# Mutating a minibinder against a bacterial nitroreductase

The target was a bacterial nitroreductase.

Target sequence: MRQQLIEEDLIMDDAISHALANDLTIDITTTGSKTGQPRRIEIWFHNLDGELYLTGLPGTTGWYANLCANPDFIFHLKESAQADLAARATPVLDPAMRRDIIARIQKKLGRSGDDLEDRVASSPLMKIELISE

Starting binder sequence: PPAVARDMSAETALRALREVLRRDFGFKPEGVDRIFAKMLKSRRSPGEAAFAIVRQVSQMFGDLSDEEVERRLRRAA

Backbone model:
């Protein structure tokens, strides 16, 4: 009984699973690090073999500061599906992991890696965990 | 919405997008084509798709204002 209900919940989430695998543009709603108020912005997310990431420019990304201060946020699907998903962010700090993930993001986007080491040194990078129920 | 979004055919938008992303952000043409095709599936006009793509790429790899994104796309069109 419980096993079948879990499987049916996963089946009913097929549209969400498809969007997580195929969409690029989302919104995120973070908690403002200085104001405590919700901040909703548009951003790309990156699905690397089922692992989800956010990245951006060094020193200009308020969303990174917000997530460092409060890692809980809302992940808003808005392309092939519409859903508001509870999420938690963890910074990726290890240089070897950062290099691997950033290189894979750039390859997936079809971008040259000429600035890879600059990005490894300084780009914000967050791993996203979607929170069930 | 940016003025570029109202006037571009898909052919013109993709050509402009390829030029801006290659020249200014180091993208290969096949990556640009794949992203453009994906953004068009969300019912955006071709010009709006190109603008949204450059804006997001700039948020990750540049620091262009919305005005500068529009200017660069217009020049490339």
């Amino acid at each position: 009984m419980r096993q079948q209900l879990i499987e049916e919940d996963l089946i009913m989430d097929d549209a969400i699973s498809h969007a997580l695998a195929n969409d690029l543009t989302i919104d995120i709603t973070t908690t403002g690090s200085k104001t405590g108020q919700p901040r909703r912005i548009e951003i790309w997310f990156h699905n690397l073999d089922g692992e989800l990431y956010l990245t951006g420019l060094p020193g200009t990304t308020g969303w990174y500061a917000n997530l460092c201060a409060n890692p809980d946020f809302i992940f808003h699907l808005k392309e092939s599906a519409q859903a508001d998903l509870a999420a938690r962010a963890t910074p990726v700090l290890d240089p070897a992991m950062r290099r691997d993930i950033i290189a894979r993001i750039q390859k997936k986007l079809g971008r040259s890696g000429d600035d890879l080491e600059d990005r490894v040194a300084s780009s914000p990078l967050m791993k996203i965990e979607l929170i069930s129920e | 919405p940016p003025a570029v979004a109202r006037d571009m055919s898909a052919e013109t938008a993709l050509r402009a997008l390829r030029e801006v992303l290659r020249r200014d952000f180091g993208f290969k043409p096949e990556g640009v084509d794949r992203i453009f095709a994906k953004m068009l599936k969300s019912r955006r006009s071709p010009g709006e798709a190109a603008f949204a793509i450059v804006r997001q790429v700039s948020q990750m790899f540049g620091d262009l204002s919305d005005e500068e994104v529009e200017r660069r796309l217009r020049r490339a069109a």

All structures and binding effects described here were predicted by computation, and none was measured.

## 1. Positions 28, 53 and 60

The first mutant of the binder carried glutamate in place of Lys28, tryptophan in place of Ile53 and leucine in place of Met60. In the starting design, which served as the template, Lys28 shared a backbone hydrogen bond with target Gly110, and Ile53 rested on target Trp44. Met60 lay against target Trp44 and His46, its backbone hydrogen-bonded to Arg119.

This mutant was expected to bind far more weakly than the template. It could not be placed reliably on the target, and no single mutation could be blamed.

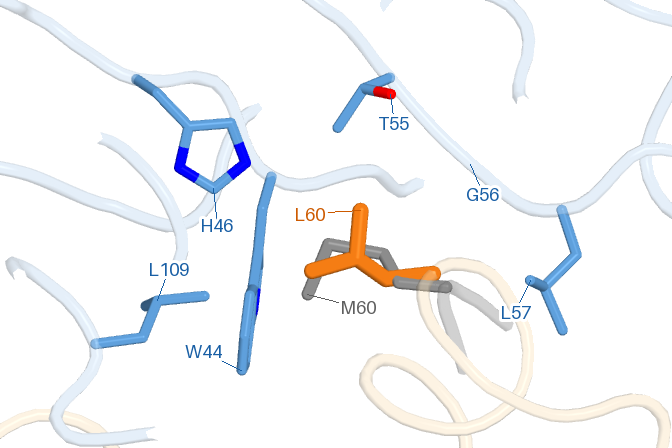
Leucine in place of Met60 near target Trp44 and His46, with the old side chain gray, the new one orange and target residues blue. These views use one predicted model apiece and draw its polar contacts as dashes; the text follows the consensus of the predictions, so the two can differ.

## 2. Position 34

Tyrosine was put in place of Arg34, a residue of the binder's second helix that hydrogen-bonded to the backbone of target Lys108.

Predicted binding went down. The ring leaned on Lys108 without making that bond, and binder Met60 lost its bond to target Arg119. Packing was apparently a poor substitute for the polar contact.

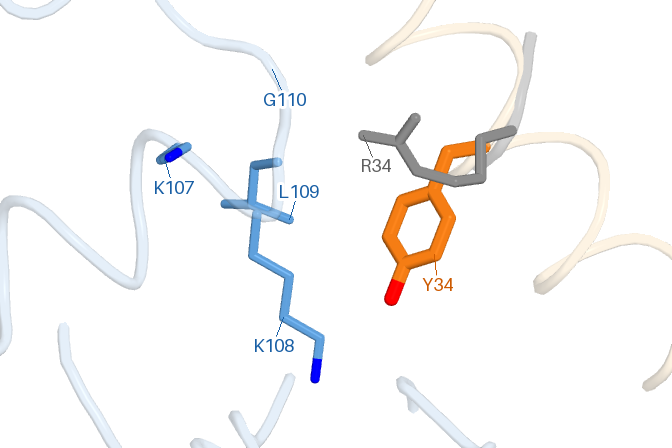
Tyrosine in place of Arg34, beside target Lys108 and Leu109.

## 3. Positions 55, 58 and 60

The binder's third helix received tyrosine in place of Arg55, threonine in place of Ser58 and phenylalanine in place of Met60. Arg55 had grazed target Glu42 and Ser58 target Leu57, while Met60 sat on target Trp44 and His46.

The computed change in binding was a large decrease. Tyr55 met Glu42, Thr58 had no stable partner, and Phe60 contacted target Trp44, Leu109 and the Leu57 backbone. Binder Ile53 and Val57 came off Trp44, perhaps displaced by the rigid ring at 60, although the mutations were not separated.

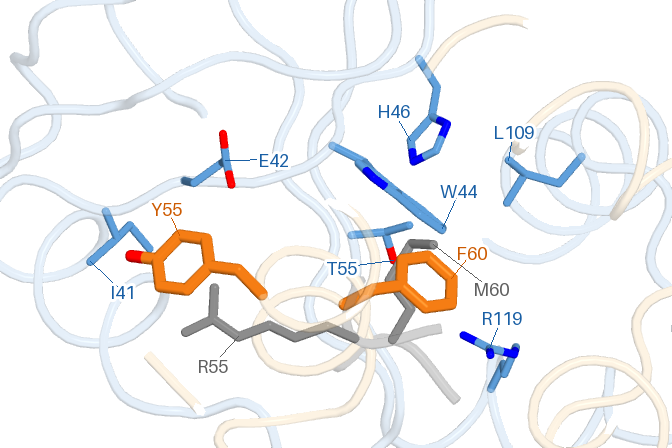
Phenylalanine in place of Met60 and tyrosine in place of Arg55, with target Glu42, Trp44 and Leu109.

## 4. Position 61

Isoleucine was tried in place of Phe61, whose ring, on the binder's third helix, nestled among target Gln106, Leu109, Arg111 and Arg119.

In the model, this left the binder much worse at binding, with no trustworthy bound arrangement. A shorter, branched side chain probably could not cover the leucine and long polar side chains as a flat ring did.

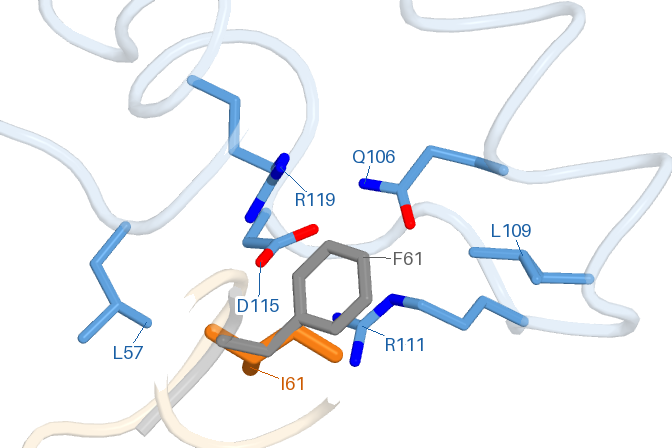
Isoleucine in place of Phe61, among target Gln106, Leu109, Arg111 and Arg119.

## 5. Position 44

This mutant had tyrosine in place of Arg44, a binder loop residue with no lasting target contact.

The prediction was a looser binder than the template. Tyrosine only brushed target Thr25, Glu42 and Glu79, which did not explain the decline. Removing a positive charge near two glutamates may have mattered.

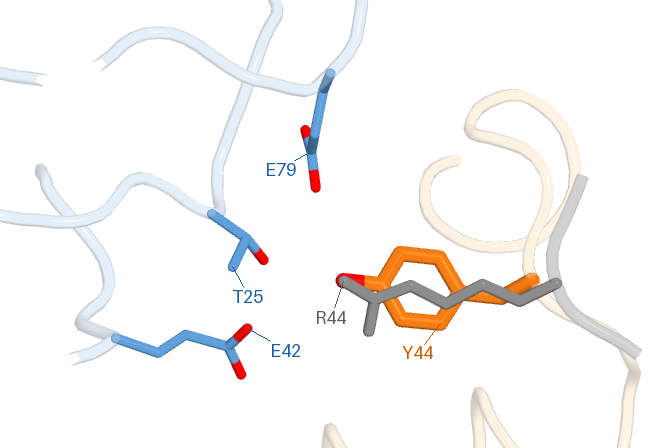
Tyrosine in place of Arg44, near target Thr25, Glu42 and Glu79.

## 6. Position 61

Tyrosine in place of Phe61 added a hydroxyl to the binder ring that lay against target Gln106, Leu109, Arg111 and Arg119.

Much weaker binding than the template's was predicted. Of those partners the ring kept only Arg119, while picking up target Leu57, and binder Gln56 and Met60 also lost contacts. A hydroxyl is costly to bury without a partner, which may have pushed the ring out of position.

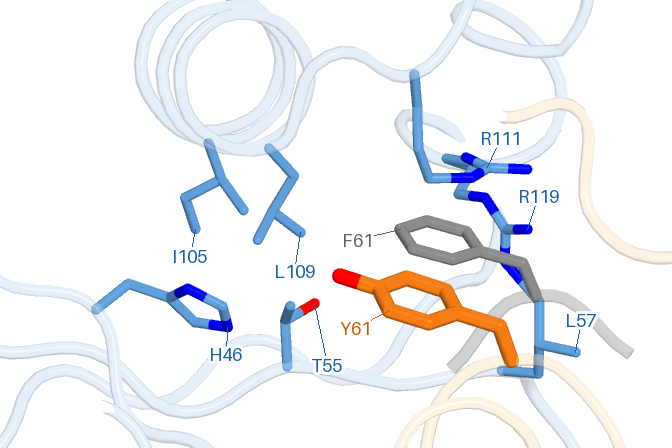
Tyrosine in place of Phe61, with target Leu57, Leu109 and Arg119.

## 7. Positions 38, 56 and 60

The binder took asparagine in place of Lys38, asparagine in place of Gln56 and valine in place of Met60. Lys38 had hydrogen-bonded to the target backbone at Asn22, and Gln56 at Glu42 and Trp44. Met60 had covered target Trp44 and His46.

Modelled binding fell sharply, and no dependable complex emerged. All three side chains became shorter, so lost reach was plausible, but their separate effects were unknown.

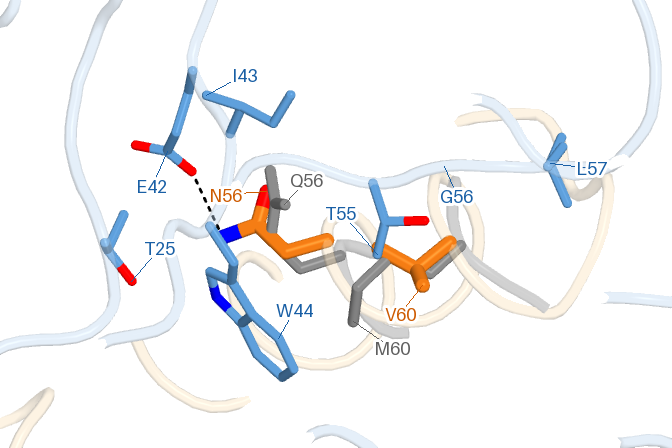
Valine in place of Met60 and asparagine in place of Gln56, near target Glu42, Ile43 and Trp44.

## 8. Position 27

Tyrosine went in place of Phe27, which extended from a binder loop onto target Leu109 and Arg111.

The calculation gave a large decrease in binding and left the binder's placement uncertain. Since only a hydroxyl was added, this site presumably lacked room or a polar partner for it.

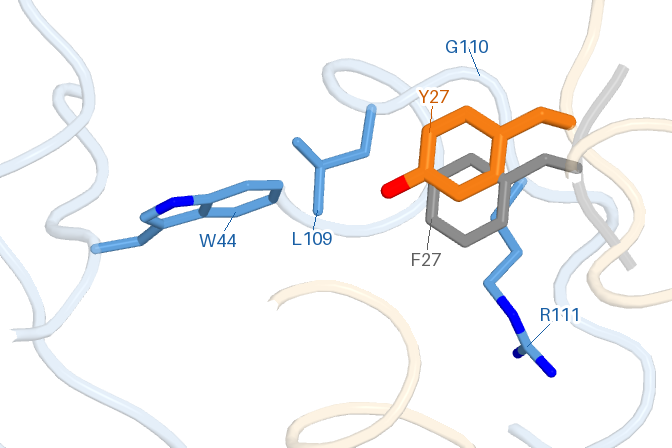
Tyrosine in place of Phe27, beside target Leu109, Gly110 and Arg111.

## 9. Position 31

Alanine was put in place of Gly31, where the binder's second helix just skimmed target Leu109 and Gly110.

In the model, the mutant appeared better at binding, and it became the template. Ala31 settled against Gly110, and binder Asp63 gained contact with target Leu57. The methyl group likely filled a small gap, and alanine also favors a helix more than glycine does.

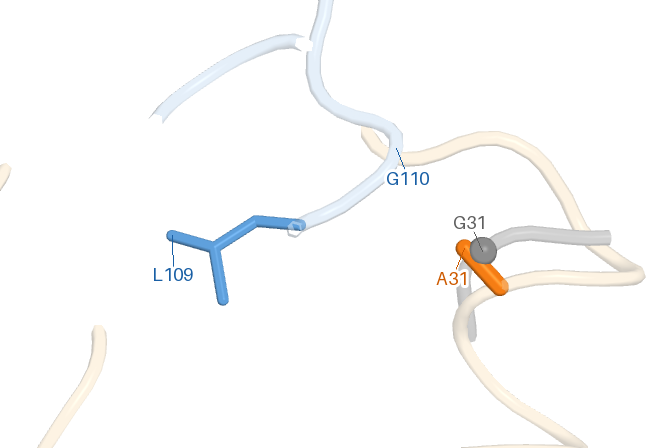
Alanine in place of Gly31, facing target Leu109 and Gly110.

## 10. Positions 57, 61 and 63

The binder received threonine in place of Val57, asparagine in place of Phe61 and serine in place of Asp63. On the target, Val57 had touched Trp44, Phe61 the patch around Leu109 and Arg111, and Asp63 Leu57.

Together these were predicted to make a far looser binder. Thr57 scarcely reached Trp44, Asn61 left the patch for Leu57, and Ser63 made no persistent contact. Lost nonpolar packing was a likely cause, though it could not be apportioned among the mutations.

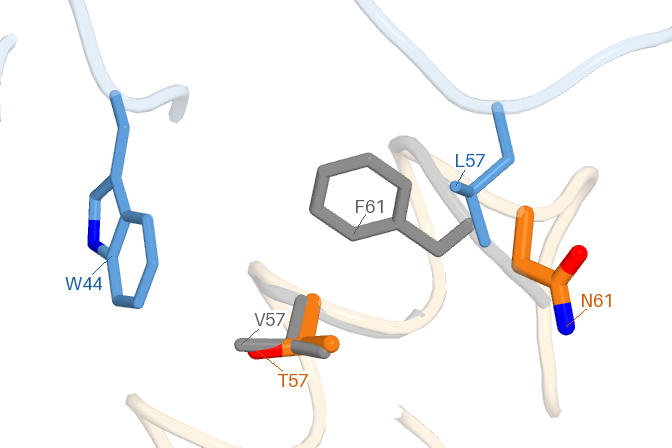
Asparagine in place of Phe61 and threonine in place of Val57 near target Trp44 and Leu57, with the old binder overlaid on the new pose.

## 11. Position 42

Phenylalanine was tried in place of Ser42, at the end of the binder's second helix, where serine lightly touched target Glu79.

This mutant was expected to bind more weakly than the template. The ring lay on target Glu79 and Ser80, and binder Ile35 and Met39 reached target Leu24. However, binder Ile53 and Val57 lost target Trp44, and Met60 lost target His46. Gains at the edge seemingly cost more valuable central packing.

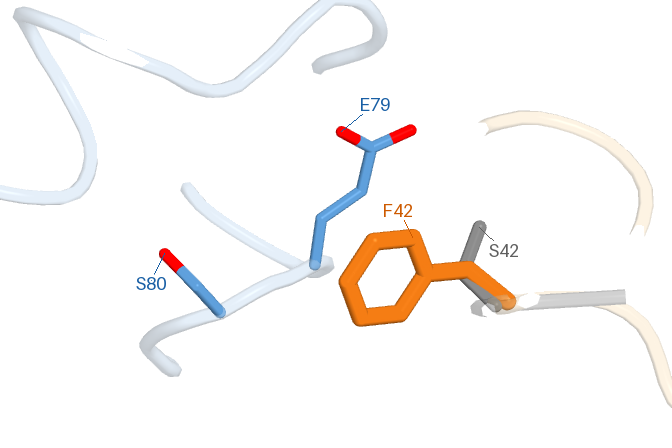
Phenylalanine in place of Ser42, with target Glu79 and Ser80.

## 12. Position 42

Next came asparagine in place of Ser42, the same binder residue at the fringe of target Glu79.

Computed binding dropped steeply, and the binder found no convincing position. The serine's faint contact did not explain so large an effect.

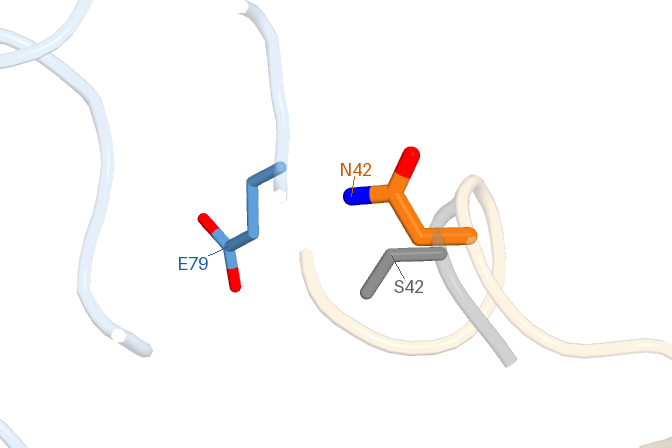
Asparagine in place of Ser42, near target Glu79.

## 13. Position 31

This mutant carried leucine in place of Ala31, the binder residue resting on target Gly110.

The predicted effect was a large loss of binding, without a reliable docked structure. A space that accepted a methyl group was probably too tight for leucine.

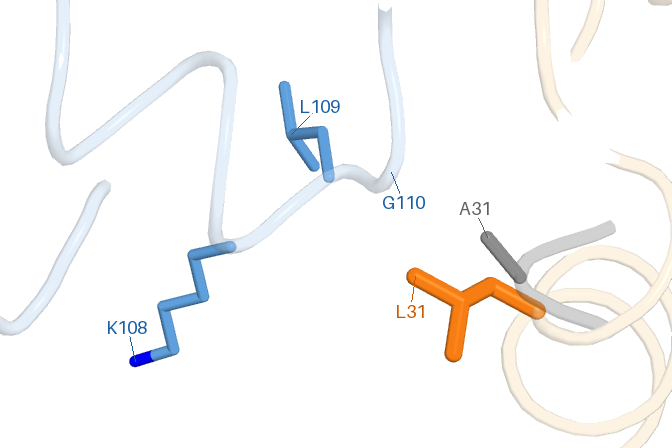
Leucine in place of Ala31, beside target Lys108, Leu109 and Gly110.

## 14. Position 63

Glutamate went in place of Asp63, a binder loop residue lying against target Leu57.

The model suggested that this left the binder worse at binding. Glu63 made only glancing contact with Leu57. With the charge unchanged, the extra length presumably spoiled the fit.

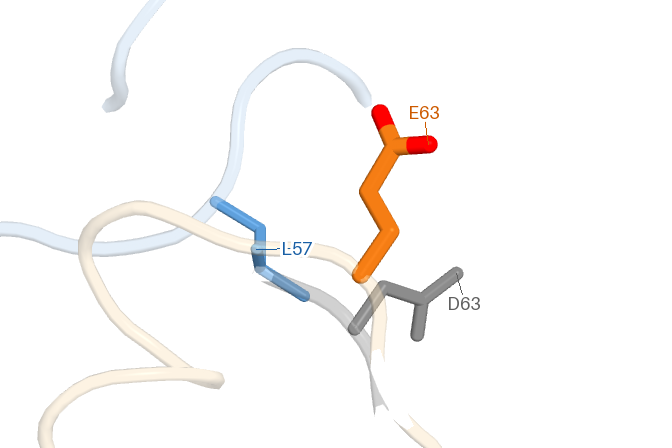
Glutamate in place of Asp63, next to target Leu57.

## 15. Position 60

Alanine was put in place of Met60, the binder side chain that now spanned target Trp44, His46 and Thr55.

A far looser binder was predicted. The backbone hydrogen bond to target Arg119 survived, but the residue's packing vanished. This single mutation suggested that methionine's long, flexible, nonpolar side chain was a major support of the interface.

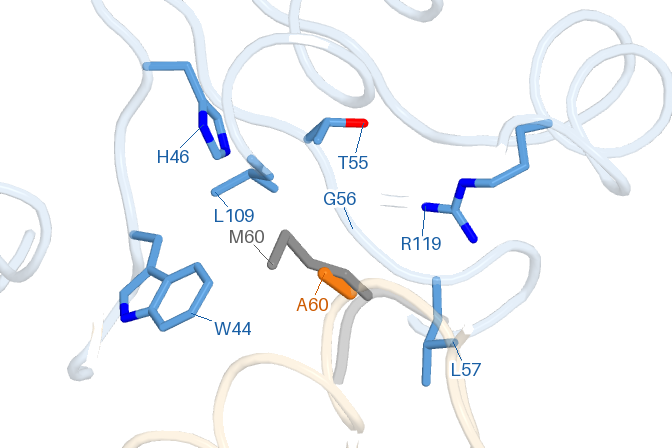
Alanine in place of Met60, with target Trp44, His46, Thr55 and Arg119.

## 16. Positions 56, 63 and 69

The binder took asparagine in place of Gln56, asparagine in place of Asp63 and isoleucine in place of Val69. Gln56 had hydrogen-bonded to the target backbone at Glu42 and Trp44 while lying on Ile43 and Trp44. Asp63 had touched target Leu57, and Val69, in the fourth helix, had no regular target partner.

Stronger binding was predicted, and all three mutations joined Ala31 in the template. Asn56 hydrogen-bonded to Glu42 and stayed against Trp44, while binder Gln59 gained a bond to the Glu42 backbone. Asn63 kept Leu57, and Ile69 remained off the interface. Rearranged hydrogen bonds or the removed negative charge could have helped, but this mutant alone could not assign credit.

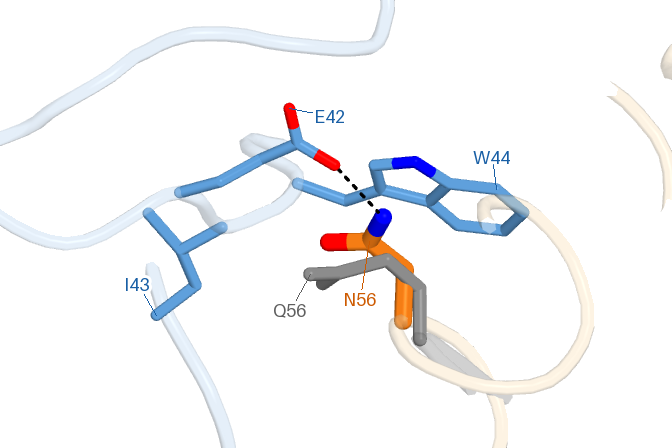
Asparagine in place of Gln56, along target Glu42, Ile43 and Trp44.

## 17. Position 42

Phenylalanine in place of Ser42 was tried on the updated template, where the binder's serine sat against target Glu79.

Predicted binding went up, and the mutation was carried forward. The ring again covered target Glu79 and Ser80, and binder Met39 reached target Leu24. Unlike in mutant 11, the contacts with target Trp44 and His46 survived. The three intervening mutations apparently let the binder accommodate the ring without disturbing the center.

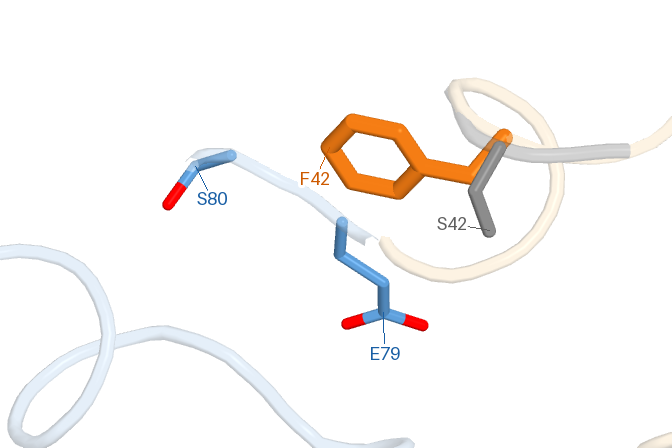
Phenylalanine in place of Ser42, beside target Glu79 and Ser80.

## 18. Position 63

Aspartate in place of Asn63 restored the binder's original residue at the loop position touching target Leu57.

The computed result was a large decrease in binding, so Asn63 stayed. Asp63 held no stable target contact. Binder Arg55 gained a salt bridge to target Glu42, but binder Phe27, Met39 and Ile53 lost target Leu109, Leu24 and Trp44, respectively. Because aspartate and asparagine are similar in size, a charge beside nonpolar Leu57 was the likely problem, suggesting that Asn63 had contributed in mutant 16.

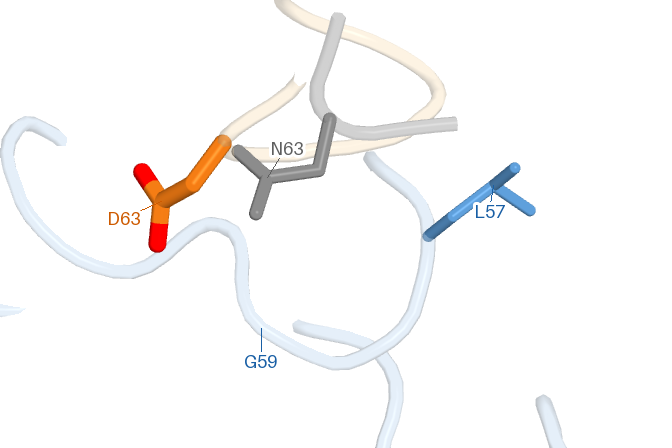
Aspartate in place of Asn63, near target Leu57 and Gly59.

## The final design and what the target favored

Mutant 17 was the best design overall, with a confidently modelled interface and far better predicted binding than the start. It carried the new residues Ala31, Phe42, Asn56, Asn63 and Ile69.

Final binder sequence: PPAVARDMSAETALRALREVLRRDFGFKPEAVDRIFAKMLKFRRSPGEAAFAIVRNVSQMFGNLSDEEIERRLRRAA

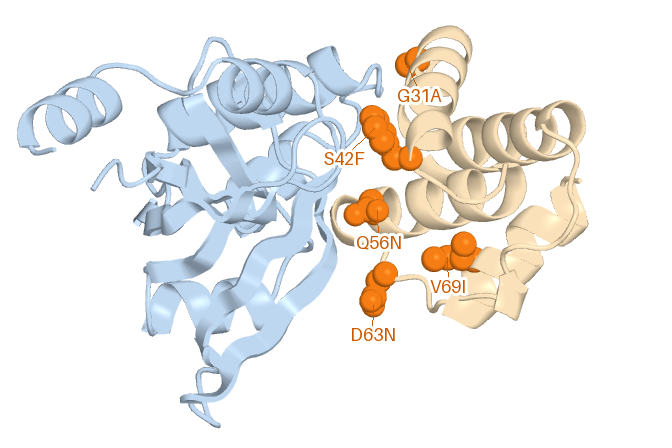
The final complex, with the target pale blue, the binder pale orange and side chains that differ from the start as orange spheres.

The predictions favored a nonpolar center around target Trp44, formed by binder Ile35, Ile53, Val57 and a long, flexible Met60. They also favored phenylalanine at binder positions 27 and 61, against target Leu109 and Arg111. Around this center, the binder backbone at 25, 26 and 28 hydrogen-bonded to the target loop from Gly110 to Ser112. Binder Arg34 bonded to the backbone of target Lys108, and binder Asn56 and Gln59 to target Glu42.

At the binder's edges, the predictions preferred a small alanine at 31 and a neutral asparagine at 63. Phenylalanine at 42 helped only when the central packing held. The individual worth of Asn56 and Ile69 remained unknown.

The changes to avoid in the binder, by these predictions, were a hydroxyl on Phe27 or Phe61, a smaller side chain at 60 or 61, bulk at 31, asparagine at 42, negative charge at 63, and tyrosine in place of Arg34 or Arg44.